# Mutating a minibinder against a glycerophosphodiester phosphodiesterase family protein

The target is a glycerophosphodiester phosphodiesterase family protein from Actinomycetes, and the sequence used here may represent a single domain. The binder is an 81-residue minibinder.

Target sequence: MPARPRPLGPVLAFAHRGGAAHPDLLGLENTLAAFQHAWDLGYTHLETDVHATADGVLLAFHDAVLDRVTDRTGRVGRTPYDVVRQARVGGREPVPTFAALLHALPGATFNVDLKSARAGALLADLLDAEQAWDRVLVGSF

Starting binder sequence: MRIEWFLDNEDGFRAEVTVYTEEDIREEMEEIAEEFNARVKTLFTPRGKIGGYTLVPREPLSEEEAEKQAEEIVKRIKEVL

Predicted structure:
């Protein structure tokens, strides 16, 4: 099932989880490879989801468990980062930390879906430490 | 002002349309959202300033119908703004 990021000039489509449904990126949602691809296509606003590991490392990741998109199992919030960093999305790509995305794509604005209050607090701390307030938008209904 | 959209394809297709703006147009966006049976997600900077609005349809559609809905939503936003 393809997701279709679609620019409409002056309207820009942004890549949901880095354009995960694109044929070349199938199974690589929320990876740096997927976000880099979206950036190379001209998307300046990149949508992602964030979760925190057991020891408080903020990741770009949608599910509460590793099982669907990686070669590992278990709850992200109960898994230390040293274990998560060994997991491979689509059998190929690491799960990126959110900090790594900020650094790798310095021109990008991230539209962040917060999956927990803990992830929100960790994001605030990271943005303070990085002086990166202008790099993020957070949605609320 | 930028208007962007994306088809979310988890359970059918939803055309999530975002307006990036600092203006307080929540009332206008809510009126449009009601026309399309959608919810409004307000986007904030970490300092609490408005950064935009996303319309999230409550019901998924076929891919073709969702694309047409996205175009209709964009048109309505441009008429209001």
């Amino acid at each position: 099932m393809p997701a279709r990021p679609r620019p409409l000039g002056p309207v820009l489509a942004f890549a949901h989880r880095g354009g995960a449904a694109h044929p070349d990126l199938l199974g690589l949602e929320n990876t740096l490879a997927a976000f880099q691809h979206a950036w190379d296509l001209g998307y300046t606003h990149l949508e992602t989801d964030v979760h925190a590991t057991a020891d408080g490392v903020l990741l770009a990741f949608h599910d509460a468990v590793l099982d669907r998109v990686t070669d590992r199992t278990g709850r992200v919030g109960r898994t230390p980062y040293d274990v998560v960093r060994q997991a491979r999305v689509g059998g190929r790509e690491p799960v990126p930390t959110f900090a790594a995305l900020l650094h790798a794509l310095p021109g990008a604005t991230f539209n962040v879906d917060l999956k927990s209050a803990r992830a929100g607090a960790l994001l605030a701390d990271l943005l303070d430490a990085e002086q990166a307030w202008d790099r993020v938008l957070v949605g609320s209904f | 002002m930028r208007i962007e959209w994306f088809l979310d394809n988890e359970d059918g297709f939803r055309a999530e349309v975002t307006v990036y703006t600092e203006e307080d147009i929540r009332e206008e966006m809510e009126e449009i959202a009601e026309e399309f049976n959608a919810r409004v997600k307000t986007l904030f900077t970490p300092r609490g300033k408005i950064g935009g609005y996303t319309l999230v349809p409550r019901e998924p559609l076929s891919e073709e119908e969702a694309e047409k809905q996205a175009e209709e939503i964009v048109k309505r936003i441009k008429e209001v703004l």

One side of the target site is a strand running from Val136 to Ser140, with Asn111, Trp133 and Phe141 nearby. The binder's third strand pairs with it through backbone hydrogen bonds. The other side includes the target's loop residues His16, Arg17, Tyr43 and Thr44 and its strand residues His45 and Glu47.

All structures and binding effects here are computed by a model, not measured. Each trial mutates the parent sequence, meaning the best binder so far, and its mutations are carried forward only if predicted binding improves.

## Trial 1: p.Lys41Leu

Binder Lys41, in the third strand, lies against target Gly139, Ser140 and Phe141. Once p.Lys41Leu is made, the binder is predicted to grip about as tightly as the parent sequence, which stays unchanged. Leucine meets the same residues despite a shift in pose, suggesting that lysine contributes its hydrocarbon stem more than its charge.

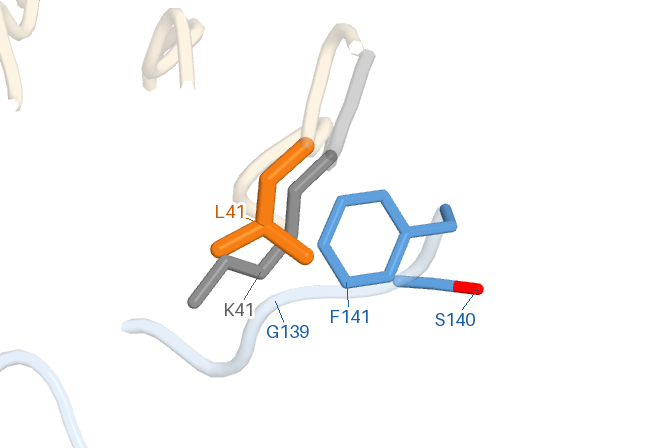
The p.Lys41Leu mutation, with the old side chain gray, the new one orange, and target Gly139, Ser140 and Phe141 blue. These views use one predicted model apiece and draw its polar contacts as dashes; the text counts only contacts that most of the models share.

## Trial 2: p.Trp5Ala

Binder Trp5, in the first strand, rests on target Leu8. When p.Trp5Ala is introduced, predicted binding holds steady. Alanine only grazes target Leu12, so the large indole ring seems to add little in this setting. The parent sequence keeps Trp5.

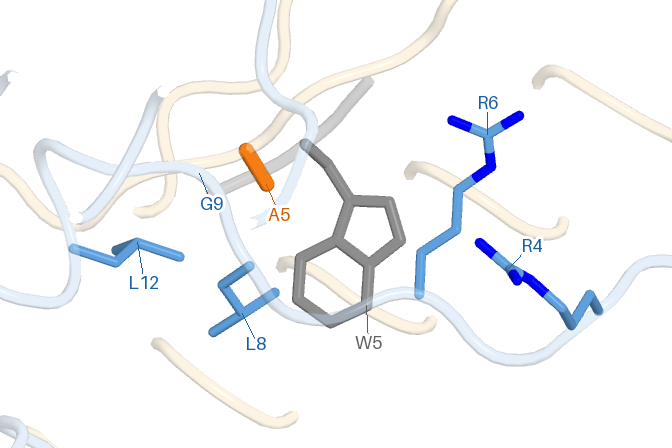
The p.Trp5Ala mutation, shown with target Leu8, Gly9 and Leu12.

## Trial 3: p.Phe13Met and p.Lys41Pro

Binder Phe13 sits in a loop with no lasting target contact, while Lys41 lies along target Gly139 to Phe141. The predicted effect of p.Phe13Met with p.Lys41Pro is detrimental. Met13 also finds no partner, Pro41 retains only target Phe141, and binder Val56 loses that ring. Since leucine is tolerated at position 41, proline's poor fit to a strand is the likelier cause, although it is not tested alone.

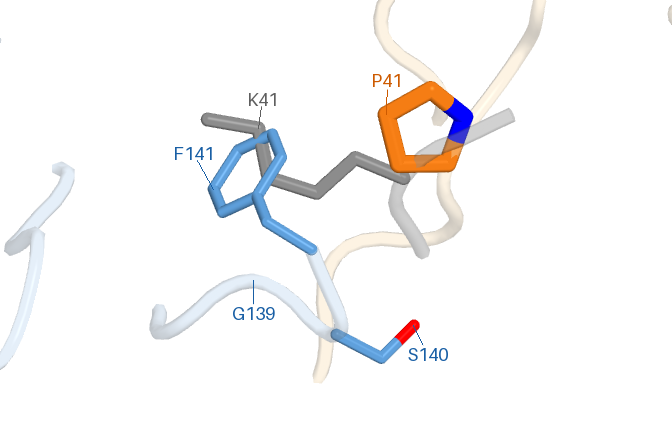
The p.Lys41Pro mutation, shown with target Gly139, Ser140 and Phe141.

## Trial 4: p.Phe44Trp

Binder Phe44, in the third strand, pairs its backbone with target Val138 and leans on Ser140. In the modelled complex, p.Phe44Trp is an affinity-enhancing change. Tryptophan preserves the pairing and adds a hydrogen bond to target Ser140. An aromatic ring bearing an NH donor probably suits this polar spot better than a plain phenyl ring. Trp44 enters the parent sequence.

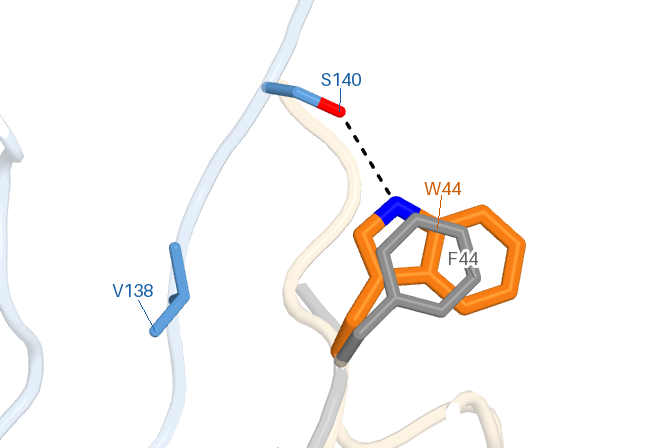
The p.Phe44Trp mutation, shown with target Val138 and Ser140.

## Trial 5: p.Glu4Gln and p.Phe6Gln

In the binder's first strand, Glu4 now touches target Tyr43, and Phe6 touches target Phe14, His16 and Glu47. Under p.Glu4Gln and p.Phe6Gln, predicted affinity moves upward.

Gln4 contacts target Leu12, Phe14 and Tyr43 and hydrogen-bonds to the backbone of His45. Gln6 keeps its predecessor's neighbors and adds a hydrogen bond to target Glu47. Neutral amides can both donate and accept hydrogen bonds, which may suit this mix of exposed backbone and acid. Both mutations are carried forward, their separate contributions unknown.

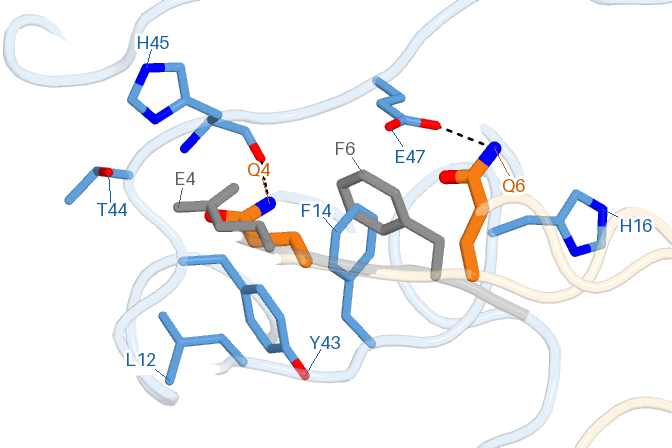
The p.Glu4Gln and p.Phe6Gln mutations, shown with target Phe14, His16, Tyr43, His45 and Glu47.

## Trial 6: p.Gln6Ile and p.Thr18Ser

Binder Gln6 and second-strand Thr18 both hydrogen-bond to target Glu47. Once p.Gln6Ile and p.Thr18Ser are made, the binder is expected to grip more tightly than the parent sequence.

Both bonds disappear: Ile6 rests against target His16 and Glu47, and Ser18 just brushes target Asn111. Binder Glu10 also no longer sits near the like-charged target Asp63. Isoleucine's preference for strands and the reduced repulsion may outweigh the lost bonds, but neither mutation can be credited alone. Both join the parent sequence.

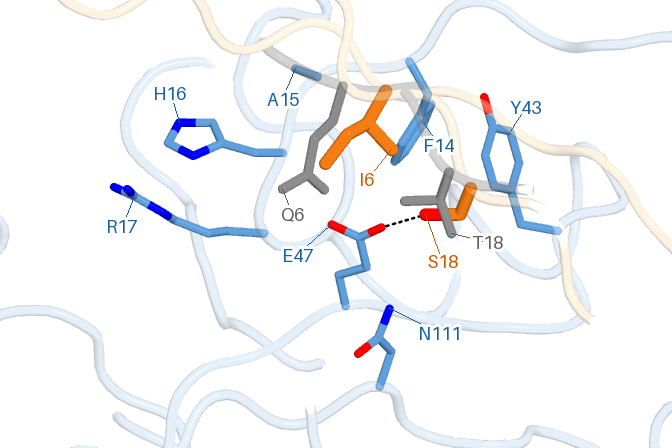
The p.Gln6Ile and p.Thr18Ser mutations, shown with target His16, Glu47 and Asn111.

## Trial 7: p.Ile3Arg

Binder Ile3, in the first strand, makes only glancing contact with target Leu8. When p.Ile3Arg is introduced, predicted binding declines sharply. Arginine skims target Phe14 and Tyr43 in a shifted pose. Binder Arg2 loses target Thr44, and binder Gln4 loses target Tyr43 and its bond to the His45 backbone. Isoleucine may therefore serve mainly to position its neighbors.

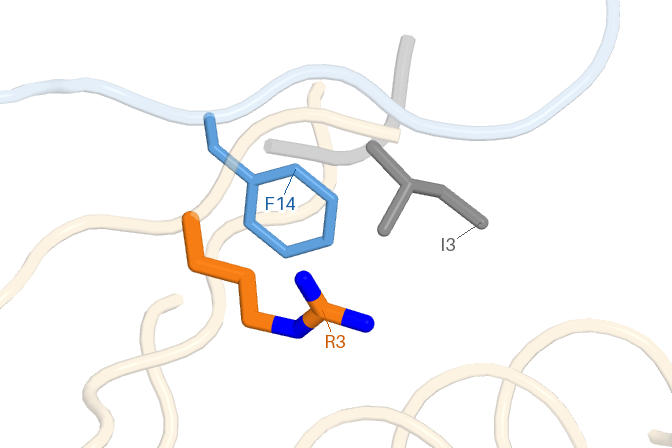
The p.Ile3Arg mutation with target Phe14, the old binder overlaid on the new pose.

## Trial 8: p.Arg2Tyr and p.Glu10Tyr

The binder's first-strand Arg2 lies against target Thr44, while its loop residue Glu10 touches target His16 and forms a salt bridge with Arg17. The computed effect of p.Arg2Tyr with p.Glu10Tyr is unfavorable. Tyr2 only brushes target Gly42 to His45, and Tyr10 settles against target His62 and Arg68. Losing the salt bridge is a plausible cost, though either mutation could be responsible.

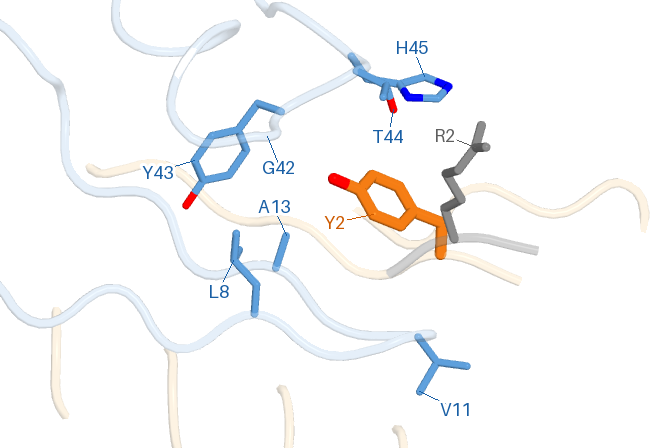
The p.Arg2Tyr mutation, shown with target Gly42, Tyr43, Thr44 and His45.

## Trial 9: p.Tyr20Phe

Binder Tyr20, in the second strand, sits against target His45 and Leu137 and hydrogen-bonds to Asn111. In the modelled complex, p.Tyr20Phe is a strongly affinity-reducing change. Phenylalanine keeps only target Leu137, the binder shifts, and its Arg2, Ile6 and Leu43 lose target Thr44, Glu47 and Asn111, respectively. Because only a hydroxyl is removed, its hydrogen bond probably anchors the wider interface.

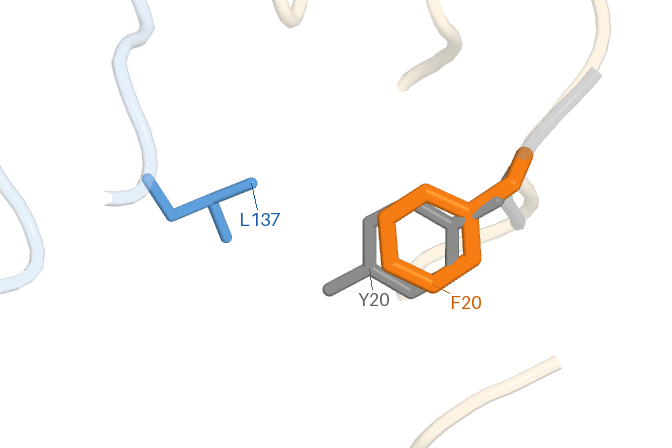
The p.Tyr20Phe mutation with target Leu137, the old binder overlaid on the new pose.

## Trial 10: p.Met1Pro and p.Gln4Lys

The binder's terminal Met1 has no stable target contact. Its Gln4 touches target Tyr43 and His45 and hydrogen-bonds to the backbone of Thr44 and His45. Under p.Met1Pro and p.Gln4Lys, predicted affinity moves downward. Pro1 remains unengaged, while Lys4 forms a salt bridge with target Glu47 in an altered pose. The new charge pair apparently fails to repay the lost backbone bonds, although proline may also contribute.

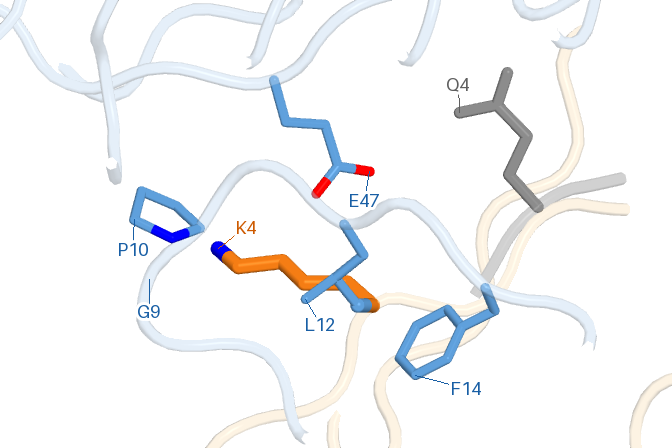
The p.Gln4Lys mutation with target Leu12, Phe14 and Glu47, the old binder overlaid on the new pose.

## Trial 11: p.Gln4Ala and p.Trp44Ile

Binder Gln4 bonds to the backbone of target Thr44 and His45, and binder Trp44 to target Val138 and Ser140. Once p.Gln4Ala and p.Trp44Ile are made, the predicted grip is far looser. Ala4 has no persistent contact, and Ile44 keeps only the backbone pairing with target Val138. Neither new side chain can form hydrogen bonds, which likely weakens both sides of the interface.

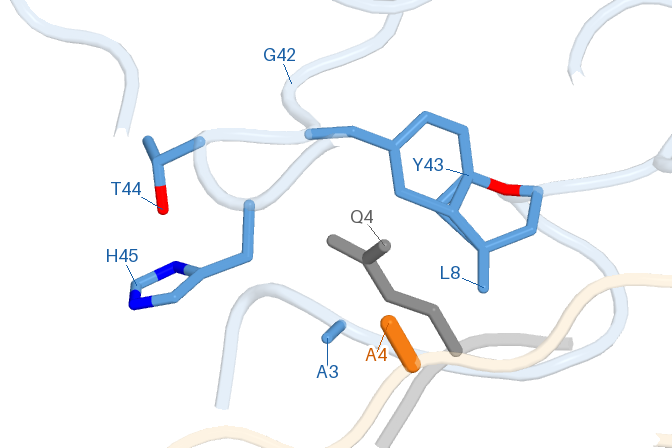
The p.Gln4Ala mutation, shown with target Tyr43, Thr44 and His45.

## Trial 12: p.Tyr20Ile

Binder Tyr20 spans target His45, Asn111 and Leu137. When p.Tyr20Ile is introduced, modelled binding declines steeply. Isoleucine reaches only target His45, the pose changes, and binder Leu43 leaves target Asn111. As with phenylalanine, hydrophobic contact seems unable to replace a hydroxyl held at the end of a ring.

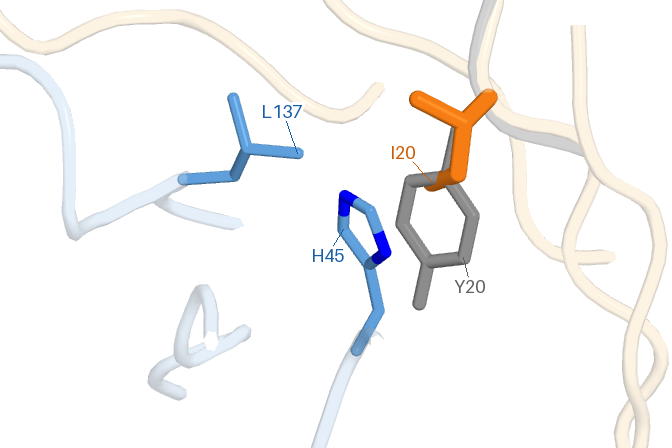
The p.Tyr20Ile mutation with target His45 and Leu137, the old binder overlaid on the new pose.

## Trial 13: p.Gln4Phe and p.Leu7Met

In the binder's first strand, Gln4 engages target Tyr43 to His45, and Leu7 lightly touches target Phe14 and Ala15. The predicted effect of p.Gln4Phe with p.Leu7Met is severely detrimental. The binder moves, and neither new residue holds a target contact. This fits a need for the amide at position 4, though a cost from Met7 cannot be excluded.

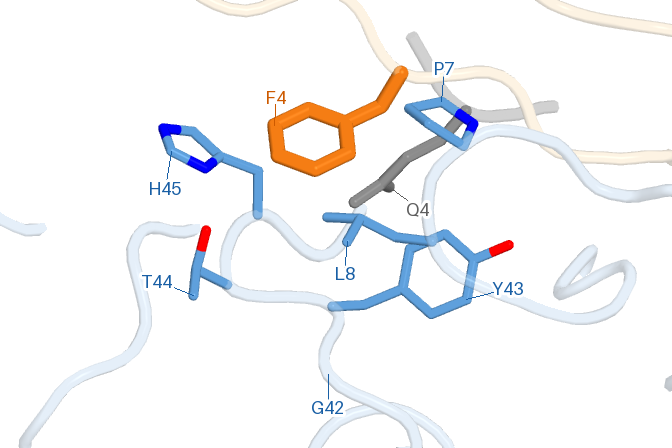
The p.Gln4Phe mutation, shown with target Leu8, Tyr43, Thr44 and His45.

## Trial 14: p.Trp5Met and p.Leu43Gln

Binder Trp5 now bonds through its backbone to target Tyr43, and the third strand's Leu43 nestles against target Asn111 and Leu137. In the modelled complex, p.Trp5Met with p.Leu43Gln greatly reduces affinity.

In a shifted pose, Met5 contacts target Leu8 and Val11 and pairs with the backbone of Leu12 and Phe14, while Gln43 scarcely reaches target Val138 and Gly139. Binder Gln4 loses its bond to target His45. The new pairing seems to come at the expense of more useful contacts.

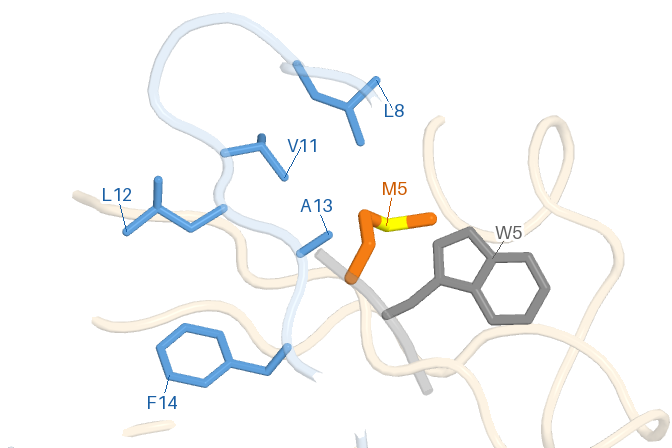
The p.Trp5Met mutation, shown with target Leu8, Val11, Leu12 and Phe14.

## Trial 15: p.Val40Thr and p.Leu43Val

In the binder's third strand, Val40 grazes target Ser140 and Phe141, and Leu43 meets target Asn111 and Leu137. Under p.Val40Thr and p.Leu43Val, computed affinity moves far downward. The pose changes, leaving Thr40 brushing target Phe141 and Val43 touching only target Leu137. Valine may be too short to span leucine's partners, though the polar Thr40 could share the blame.

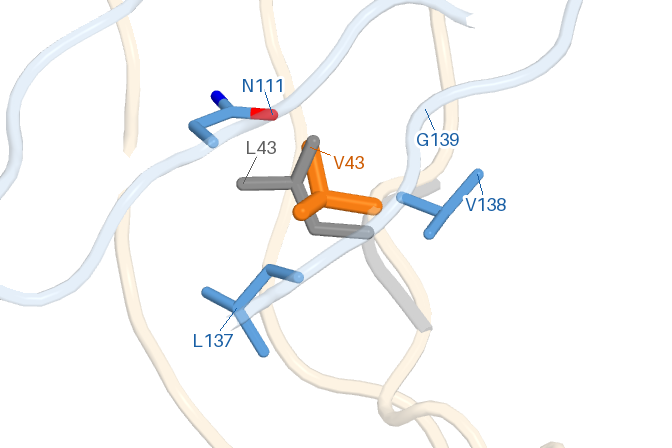
The p.Leu43Val mutation, shown with target Asn111 and Leu137.

## Trial 16: p.Arg2Gln

Binder Arg2 rests against target Thr44. Once p.Arg2Gln is made, the binder is predicted to grip more loosely. Gln2 hydrogen-bonds to target Thr44 and the His45 backbone, and binder Glu67 gains a salt bridge with target Arg6. However, binder Gln4 loses target Tyr43 and its bond to His45. The new glutamine appears to take over Gln4's site, drawing the binder into a less favorable pose.

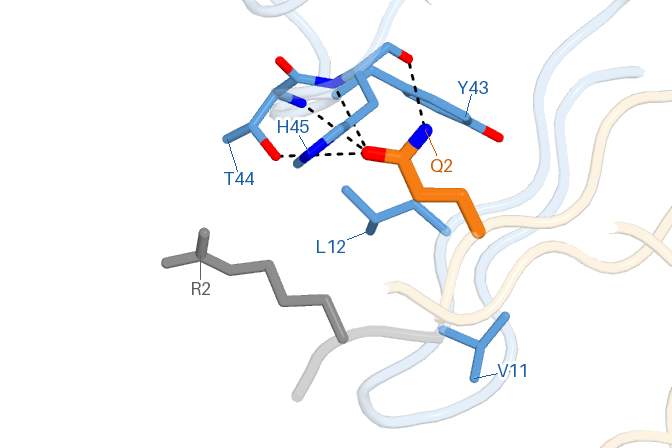
The p.Arg2Gln mutation with target Tyr43, Thr44 and His45, the old binder overlaid on the new pose.

## Trial 17: p.Ile3Val and p.Glu16Ser

Binder Ile3 skims target Leu8, and the second strand's Glu16 sits near the similarly negative target Glu47. When p.Ile3Val and p.Glu16Ser are introduced, predicted binding declines. Neither replacement maintains a contact, and binder Arg2 loses target Thr44. Relieving repulsion should help, so the contacts explain little; trimming Ile3 may unsettle the first strand.

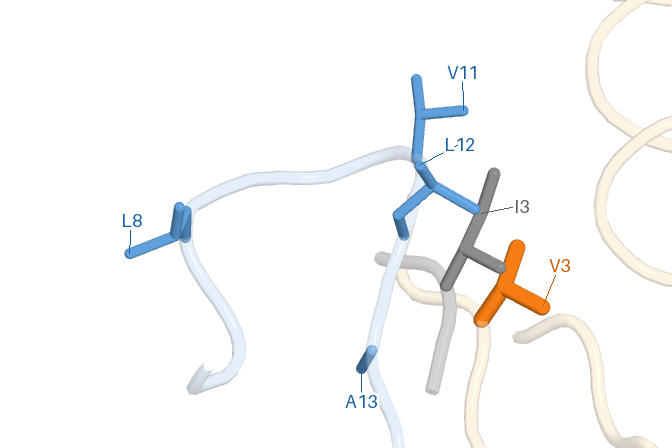
The p.Ile3Val mutation, shown with target Leu8, Val11 and Leu12.

## Trial 18: p.Leu43Ser

Binder Leu43 fits against target Asn111 and Leu137. The modelled effect of p.Leu43Ser is detrimental. Serine hydrogen-bonds to target Asn111 and still touches Leu137, but the binder repositions and its Ile6 leaves target Glu47. A small polar group probably cannot replace leucine's nonpolar bulk.

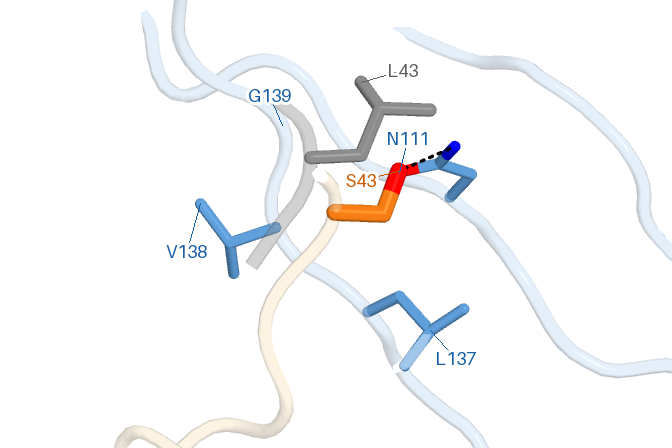
The p.Leu43Ser mutation, shown with target Asn111 and Leu137.

## Trial 19: p.Tyr20Lys and p.Val56Thr

Binder Tyr20 engages target His45, Asn111 and Leu137, while the fourth strand's Val56 touches target Phe141. In the modelled complex, p.Tyr20Lys with p.Val56Thr is a strongly affinity-reducing change. Neither new residue keeps a stable contact, and in the displaced binder Gln4 loses its bond to target His45. Given the other position 20 variants, losing tyrosine could suffice, leaving Val56's importance uncertain.

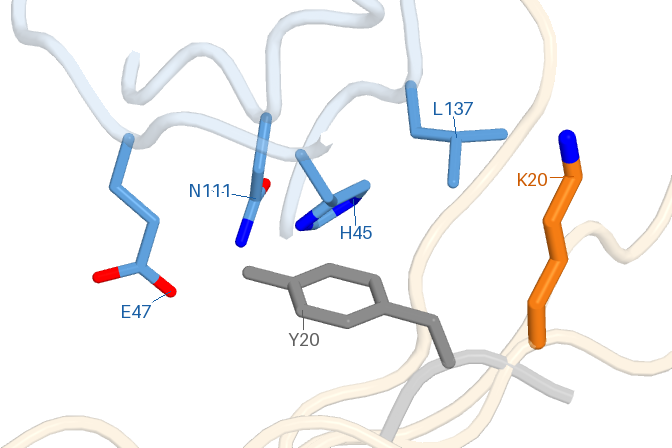
The p.Tyr20Lys mutation, shown with target His45, Glu47, Asn111 and Leu137.

## The design with p.Glu4Gln, p.Phe6Ile, p.Thr18Ser and p.Phe44Trp

The best design is the parent sequence established in trial 6. It is predicted to bind far better than the starting binder, and its interface is modelled with confidence.

Final binder sequence: MRIQWILDNEDGFRAEVSVYTEEDIREEMEEIAEEFNARVKTLWTPRGKIGGYTLVPREPLSEEEAEKQAEEIVKRIKEVL

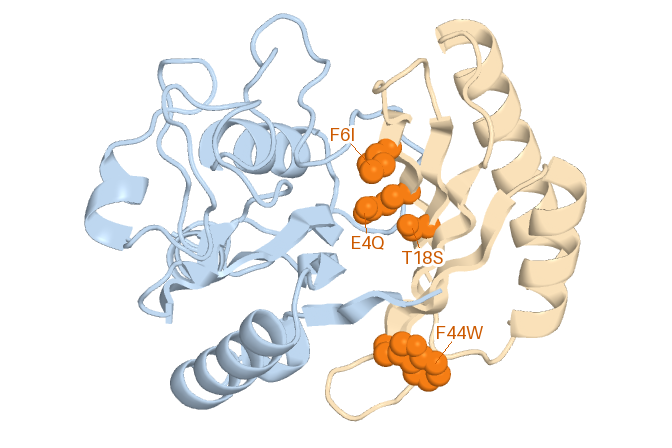
The final complex, with the target pale blue, the binder pale orange, and side chains that differ from the start as orange spheres.

## What this target wants from a binder

The predictions favor a binder strand whose positions 42 and 44 pair with the backbone of target Ser140 and Val138, with tryptophan at 44 adding a hydrogen bond. Against target Asn111 and Leu137, they favor tyrosine at binder position 20, hydroxyl included, and leucine's nonpolar bulk at 43. Single mutations support all three side-chain choices.

Across the site, the predictions favor glutamine at binder position 4 to bond with the backbone of target Thr44 and His45, isoleucine at 6 together with serine at 18, and glutamate at 10 opposite target Arg17. These preferences rest on paired mutations and are less certain. Binder Arg2 and Ile3 are best retained, whereas leucine at 41 and alanine at 5 are tolerated in the starting design.

The predictions argue against proline in the pairing strand, smaller or polar residues at 43, and replacing binder Tyr20 or Gln4. They also caution against new hydrogen bonds or salt bridges that pull the binder away from its existing anchors.